# Substitutions in a nanobody against a bacterial multi-ubiquitin domain-containing protein

The target is a bacterial multi-ubiquitin domain-containing protein, or possibly one domain of it. The site centres on a stretch of strand and loop beside a helix.

Target sequence: MSAQPEQHNTSDNTARGNHPREMTIVINARERTVTDKELTFEQLVAMAYPSAPTGENVMFTISFRRGHGNKPEGSLLTGETVKIKDGMVFVVSATDKS

Starting nanobody (VHH) sequence: EVQLVESGGGLVQPGGSLRLSCAASGFIFSYYRMSWVRQAPGKGLEWVATINAVSTETDYVDSVKGRFTISRDNAKKSLYLQMNSLRAEDTAVYYCAKGNLGGPIMFYRGQGTLVTVSS

Co-folded model of the target and the binder:
Amino acid sequence: MSAQPEQHNTSDNTARGNHPREMTIVINARERTVTDKELTFEQLVAMAYPSAPTGENVMFTISFRRGHGNKPEGSLLTGETVKIKDGMVFVVSATDKS
Amino acid sequence: EVQLVESGGGLVQPGGSLRLSCAASGFIFSYYRMSWVRQAPGKGLEWVATINAVSTETDYVDSVKGRFTISRDNAKKSLYLQMNSLRAEDTAVYYCAKGNLGGPIMFYRGQGTLVTVSS
């Protein structure tokens, strides 16, 4: 048994039918295409730092702007989620713990 | 390596029920959107249902709404599809599919499990 790996052109593996809408967000000044209407702190860190350092000595912080109307900007803490809006801008930073 | 193993398919009469399961390994299951896709004989892949990493967003193709329920158990690294009120047109191979972080719905799929709905 095996899962088939992603092809470079994902349209070759995309199922036909009702696809979730694509949105564009910015993470650390780079555009990302996402289809999730809600992302976790951990998902955003993994997108920003795909080879993220592991261990207890690294702390990540997340801030955002251009969010939904009742929370247009703010920060996101570990274990939290944020609702995604097209055009949202995230800054994900890594710092040493002290 | 990503591995997805589907189970629970079989032969069922119209109006019957089946519960599909998918065992996942080789990745951090709780980070990824998961989906069920299906392929009817002679047809292409059709997206059936999707669930986000934290089970707060689900969606279904219109033809199965109200009959199928997608769920996941992140502790068991498992994805499920409860299929009720099955119809002949639901006959297909059903695949568990792993998405990207925040991105495309289908990135990897397993070998599939056959569901046959026939009188």
């Amino acid at each position: 048994m095996s899962a088939q790996p992603e092809q470079h052109n994902t349209s070759d593996n995309t199922a036909r039918g009702n696809h979730p809408r694509e949105m564009t967000i910015v993470i650390n000044a780079r555009e990302r295409t996402v289809t999730d209407k809600e992302l976790t702190f951990e998902q955003l860190v993994a997108m920003a730092y795909p080879s993220a350092p592991t261990g207890e000595n690294v702390m990540f912080t997340i801030s955002f702007r251009r969010g939904h109307g009742n929370k247009p900007e703010g920060s996101l803490l570990t274990g939290e989620t944020v609702k995604i809006k097209d055009g949202m801008v995230f800054v994900v930073s890594a710092t040493d713990k002290s | 390596e990503v591995q997805l193993v589907e189970s629970g398919g079989g032969l069922v009469q119209p109006g019957g029920s089946l519960r599909l399961s998918c065992a996942a390994s080789g990745f951090i299951f709780s980070y990824y959107r998961m989906s069920w896709v299906r392929q009817a004989p002679g047809k292409g892949l059709e997206w059936v249902a999707t669930i986000n990493a934290v089970s707060t967003e689900t969606d279904y193709v219109d033809s199965v709404k109200g009959r199928f329920t997608i769920s996941r158990d992140n502790a068991k690294k498992s994805l499920y599809l409860q299929m009720n009120s099955l119809r002949a047109e639901d006959t297909a191979v059903y695949y568990c599919a792993k998405g990207n972080l925040g991105g495309p719905i289908m990135f990897y799929r397993g070998q599939g499990t056959l569901v046959t709905v026939s009188s």

Numbering is sequential along each chain, with no antibody scheme applied. All structures and binding outcomes here are computed, and none has been measured.

At the start, binder Tyr31 (CDR1) and Leu101 (CDR3) rest on the target helix, while binder Gly102 makes a backbone hydrogen bond to target Thr35. Binder Arg33 forms a salt bridge with target Asp36, and CDR2 reaches target Lys37 and Glu38.

## CDR2 and CDR3 along the target strands

Variant 1 carries threonine 58 to isoleucine (CDR2) and proline 104 to serine (CDR3); it is predicted to bind far more readily than the starting design. Position 58 has no stable contact before or after, whereas Ser104 gains a backbone hydrogen bond to target Thr35. The binder shifts, bringing its Ile105 against target Glu22 and its Phe107 against target Asn13. Replacing proline frees a backbone amide and may relax the loop, but neither substitution is tested alone. Both are carried forward.

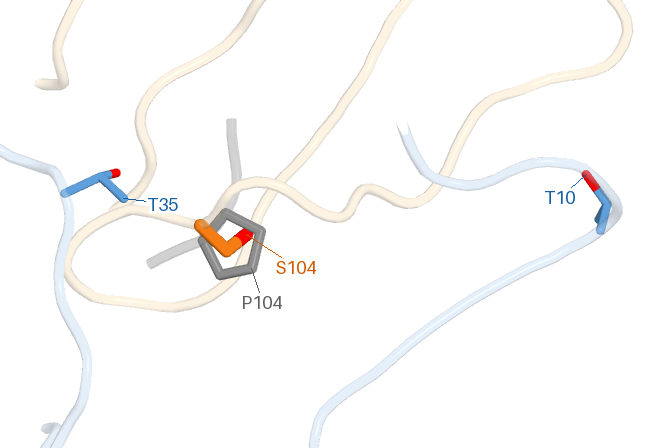
Proline 104 to serine, with the old side chain gray, the new one orange, and target Thr10 and Thr35 blue. Only one of the repeated predictions is pictured each time, with dashes for its possible hydrogen bonds; the text goes by what most predictions agree on, which may be fewer bonds.

Variant 2 changes glycine 102 to arginine, and the predicted hold on the target is far looser. Glycine pairs its backbone with those of target Thr35 and Asp36, an approach that probably leaves little room for a side chain. The variant cannot be placed reliably and is dropped.

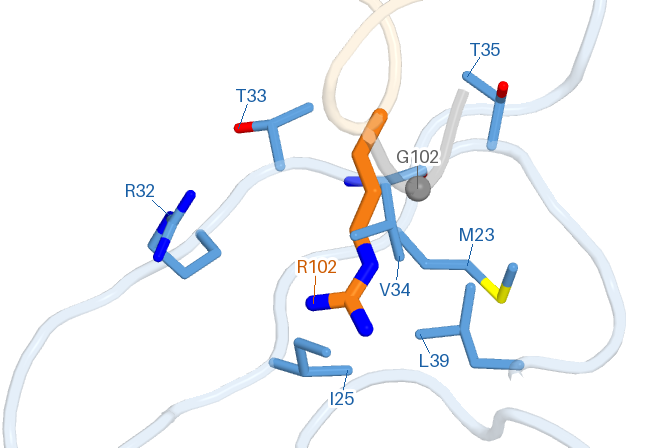
Glycine 102 to arginine, overlaid on the earlier pose, with target Thr33, Val34 and Thr35.

With valine 54 to methionine in CDR2, the predicted affinity of variant 3 rises. Valine only grazes target Thr40, while the longer, flexible methionine lies against both Glu38 and Thr40. The extra reach plausibly explains the gain, and Met54 is retained.

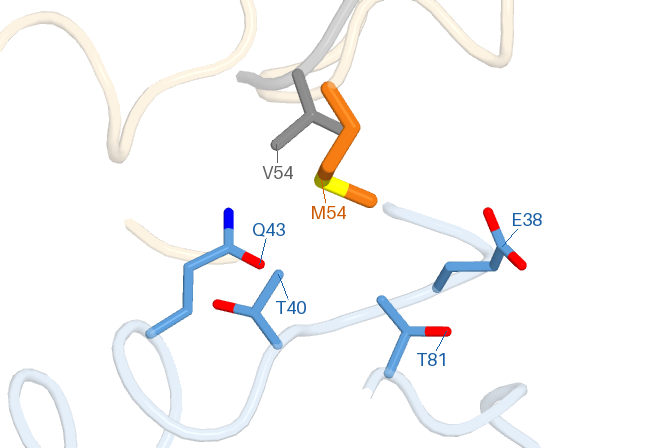
Valine 54 to methionine, with target Glu38, Thr40, Gln43 and Thr81.

With glutamate 57 to tryptophan in place, modelled binding of variant 4 is far weaker than for the best design so far. This CDR2 glutamate rests against target Lys37, and no dependable pose emerges with tryptophan. Lost charge complementarity or added bulk could be responsible, and Glu57 stays.

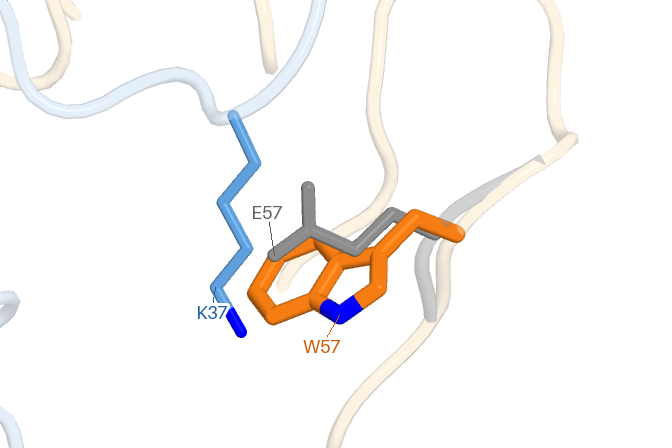
Glutamate 57 to tryptophan, overlaid on the earlier pose, with target Lys37.

## CDR3, CDR1 and the target's N-terminal segment

Variant 5 combines glycine 99 to histidine and phenylalanine 107 to aspartate in CDR3; it is predicted to bind less readily. Neither residue at 99 makes a lasting contact. Phe107 hydrogen-bonds through the backbone to target Asn13 and lies across Asn13, Thr14 and Ala15, whereas aspartate merely brushes Gln7 in a shifted pose. Losing the ring is a plausible cause, though the paired changes leave this open. The variant is not kept.

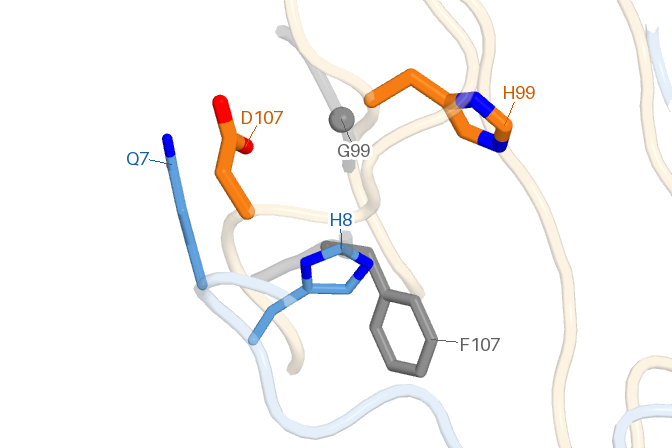
Phenylalanine 107 to aspartate and glycine 99 to histidine, with the earlier binder overlaid on the new pose near target Gln7 and His8.

Variant 6 changes tyrosine 31 to aspartate (CDR1) and tyrosine 108 to lysine (CDR3), and the computed hold is far looser. Asp31 keeps the backbone hydrogen bond to target Gln43 but loses the ring's packing against Glu42 and Ala46, and brings negative charge near that glutamate. Lys108 gives up the hydrogen bond and packing with target Asn9, and the pose moves. Either substitution could be costly, and both tyrosines stay.

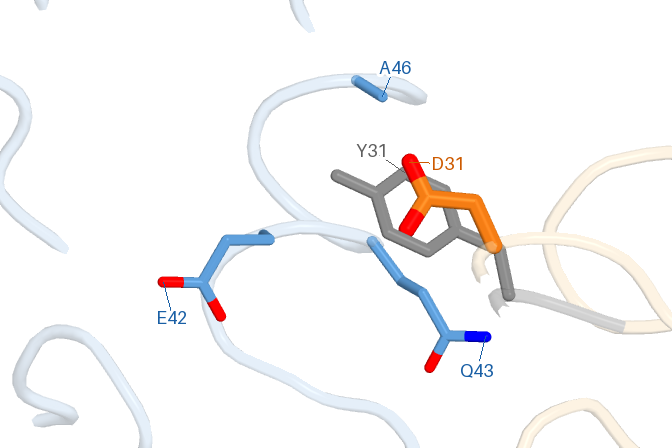
Tyrosine 31 to aspartate, with target Glu42, Gln43 and Ala46.

With methionine 106 to serine and phenylalanine 107 to threonine, the predicted affinity of variant 7 falls sharply. Met106 lies against target Thr14, which Phe107 also covers. Their small polar replacements only skim target Ser11 and, for serine, Asn13, as the binder shifts. Lost nonpolar surface at either position may be the cause, and the pair is discarded.

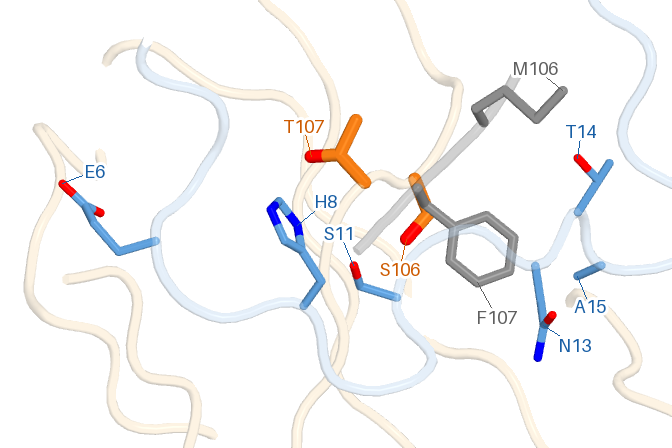
Methionine 106 to serine and phenylalanine 107 to threonine, with target Ser11, Asn13, Thr14 and Ala15.

With glycine 103 to histidine and tyrosine 108 to leucine in place, predicted binding of variant 8 is far weaker than for the best design so far. His103 presses against target Thr33 and Val34, which glycine hardly reaches. Leu108, lacking a hydroxyl, trades target Asn9 for Glu6 and His8, and binder Leu101 loses its packing with target Gln43. The new contacts apparently do not compensate, and neither substitution is kept.

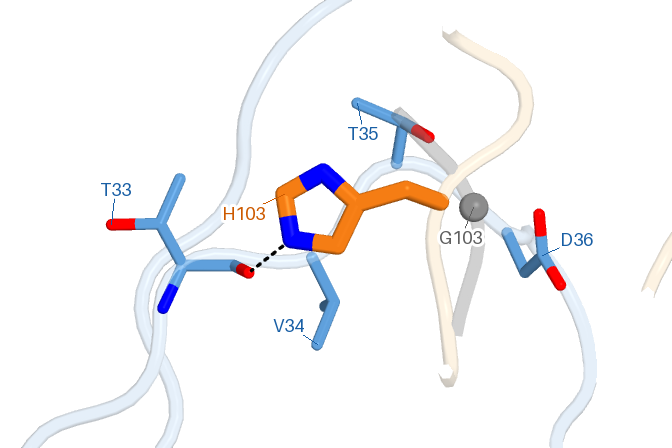
Glycine 103 to histidine, with target Thr33 through Asp36.

Variant 9 carries phenylalanine 107 to glutamate alone; it is expected to bind less readily. Contact with target Asn13, Thr14 and Ala15 disappears at this position, suggesting that a carboxylate cannot replace the ring. Binder Ile105 also leaves target Glu22, and binder Glu57 comes near the like-charged target Asp36. Phe107 stays.

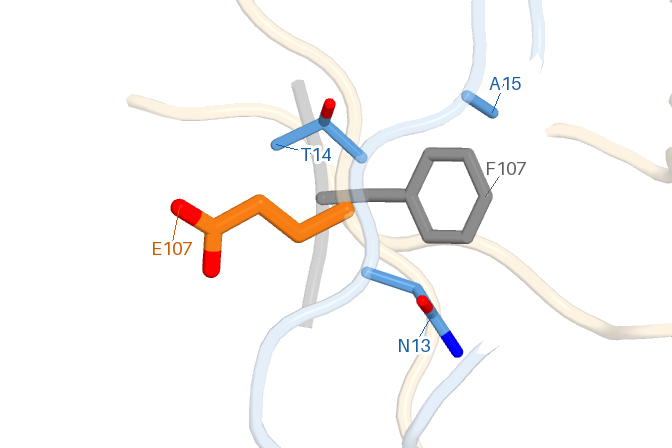
Phenylalanine 107 to glutamate, with target Asn13, Thr14 and Ala15.

## The middle and end of CDR3

Variant 10 changes glycine 102 to isoleucine, and the predicted hold is far looser. The model gives no trustworthy pose, so the variant is set aside. A branched side chain may obstruct the backbone pairing with target Thr35 and Asp36.

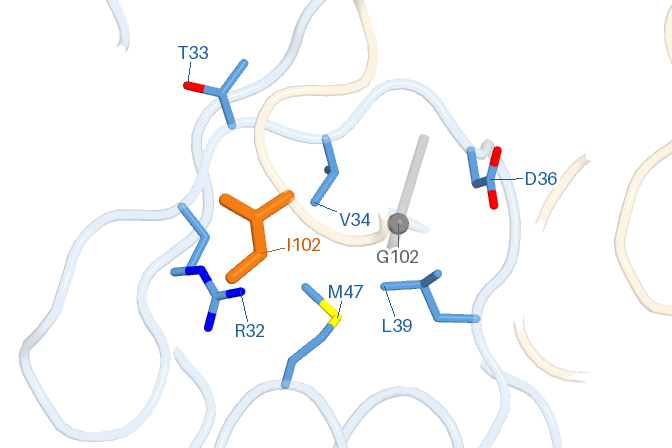
Glycine 102 to isoleucine, overlaid on the earlier pose, with target Val34, Asp36, Leu39 and Met47.

With glycine 102 to tyrosine, the computed affinity of variant 11 falls steeply, again without a reliable pose. Charged, aliphatic and aromatic replacements all fare alike, which suggests that the backbone pairing needs glycine's small size or conformational freedom. Gly102 stays.

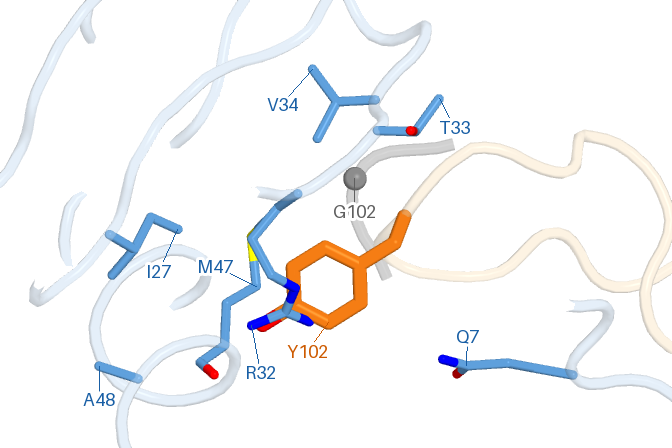
Glycine 102 to tyrosine, overlaid on the earlier pose, with target Arg32, Val34 and Met47.

With phenylalanine 107 to tyrosine in place, predicted binding of variant 12 is far weaker than for the best design so far. The ring moves from target Asn13, Thr14 and Ala15 to His8. In the shifted pose, binder Leu101 and Ile105 lose their packing with target Gln43 and Glu22, respectively. Even one added hydroxyl seems poorly accommodated, and the variant is dropped.

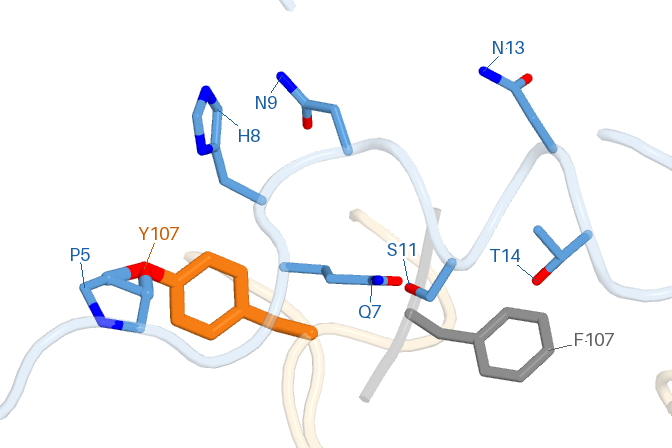
Phenylalanine 107 to tyrosine, with target His8, Asn13 and Thr14.

Variant 13 combines serine 104 to asparagine and phenylalanine 107 to glutamate; it is predicted to bind less readily. Asn104 preserves the backbone bond to target Thr35 and adds a hydrogen bond to Asn18, but Glu107 finds no stable partner and the pose shifts. The outcome resembles that of glutamate alone, so asparagine offers no evident rescue. Neither is retained.

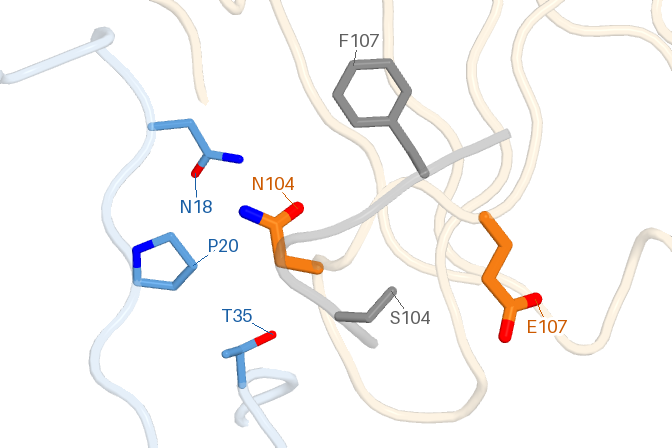
Serine 104 to asparagine and phenylalanine 107 to glutamate, with the earlier binder overlaid on the new pose near target Asn18, Pro20 and Thr35.

## CDR2 beside target Glu38

Variant 14 changes threonine 56 to arginine, and the predicted hold is neither appreciably tighter nor looser. A salt bridge replaces the hydrogen bond to target Glu38. The cost of desolvating and ordering arginine may offset the attraction, and Thr56 stays.

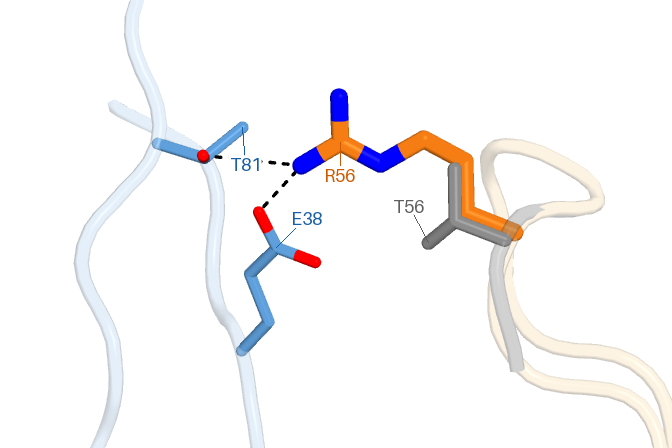
Threonine 56 to arginine, with target Glu38 and Thr81.

With methionine 54 to glycine, the modelled affinity of variant 15 falls. Packing against target Glu38 and Thr40 vanishes with the side chain. Together with the valine comparison, this suggests that reach matters here, and Met54 remains.

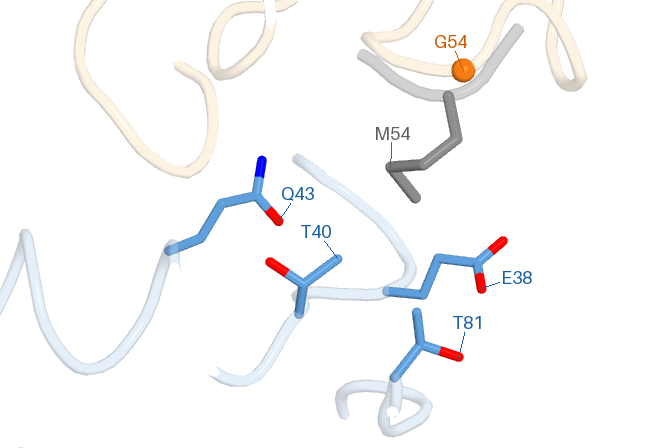
Methionine 54 to glycine, with target Glu38, Thr40, Gln43 and Thr81.

## The two ends of CDR3

With glycine 99 to histidine in place, predicted binding of variant 16 is stronger than for the best design so far. Neither residue steadily touches the target, and binder Arg33 loses its packing against target Asp36 while still forming a salt bridge, so the contacts do not explain the gain. His99 is carried forward, and its result points to Asp107 as the likely liability in variant 5.

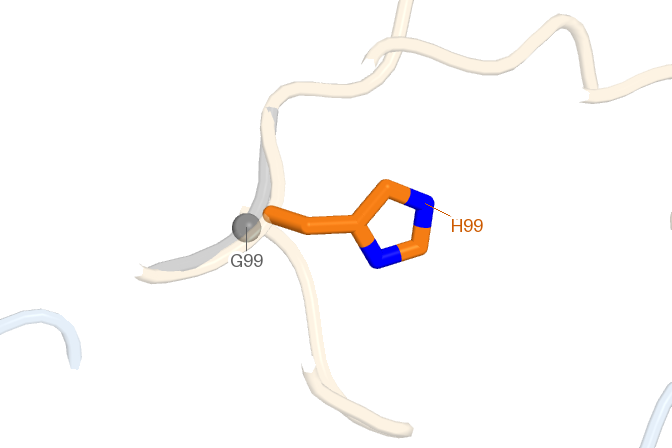
Glycine 99 to histidine, with no target residue near enough to be drawn.

Variant 17 adds phenylalanine 107 to glutamate to the His99 design; it is predicted to bind less readily. Position 107 again releases target Asn13, Thr14 and Ala15. As the pose shifts, binder framework residues Val37 and Leu45 lose their packing with target Ala15, and binder Ile105 leaves target Pro20. New hydrogen bonds from binder Gly103 and Ser104 to target Thr35 and Thr33 appear insufficient, and Phe107 is kept.

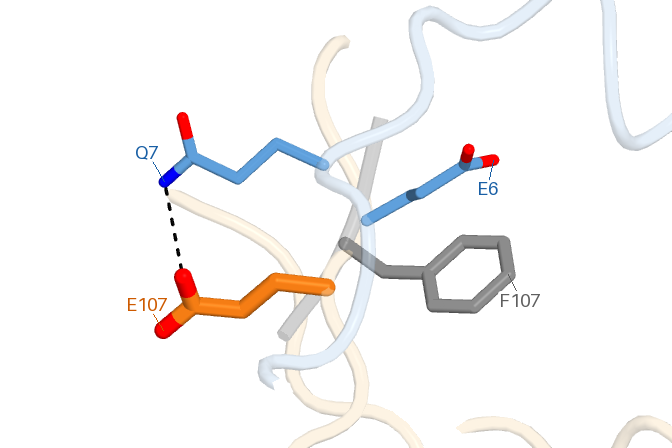
Phenylalanine 107 to glutamate, with the earlier binder overlaid on the new pose near target Glu6 and Gln7.

## The interface as a whole

The best design overall is variant 16, which carries Met54, Ile58, His99 and Ser104. It is predicted to bind far more strongly than the start, with a confidently modelled interface.

Final sequence: EVQLVESGGGLVQPGGSLRLSCAASGFIFSYYRMSWVRQAPGKGLEWVATINAMSTEIDYVDSVKGRFTISRDNAKKSLYLQMNSLRAEDTAVYYCAKHNLGGSIMFYRGQGTLVTVSS

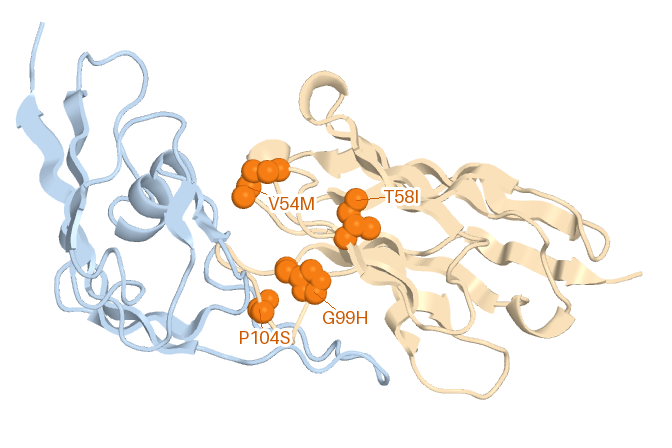
The final complex, with the target pale blue, the binder pale orange, and the substituted side chains Met54, Ile58, His99 and Ser104 as orange spheres.

The predictions favor a CDR3 that engages three target surfaces. Nonpolar Leu101 covers the helix alongside the aromatic Tyr31 of CDR1. Glycine at 102 allows backbone pairing with target Thr35 and Asp36, with Ser104 adding a backbone hydrogen bond. Hydrophobic Met106 and Phe107 lie along the N-terminal segment, which the framework also contacts. In CDR2, the predictions favor a long nonpolar side chain at 54 and glutamate over tryptophan at 57, and they accept threonine or arginine at 56. Histidine is preferred to glycine at 99, for unclear reasons. They weigh against bulky side chains at 102, polar or acidic replacements at 107 (even tyrosine), and new contacts that come at the expense of existing packing.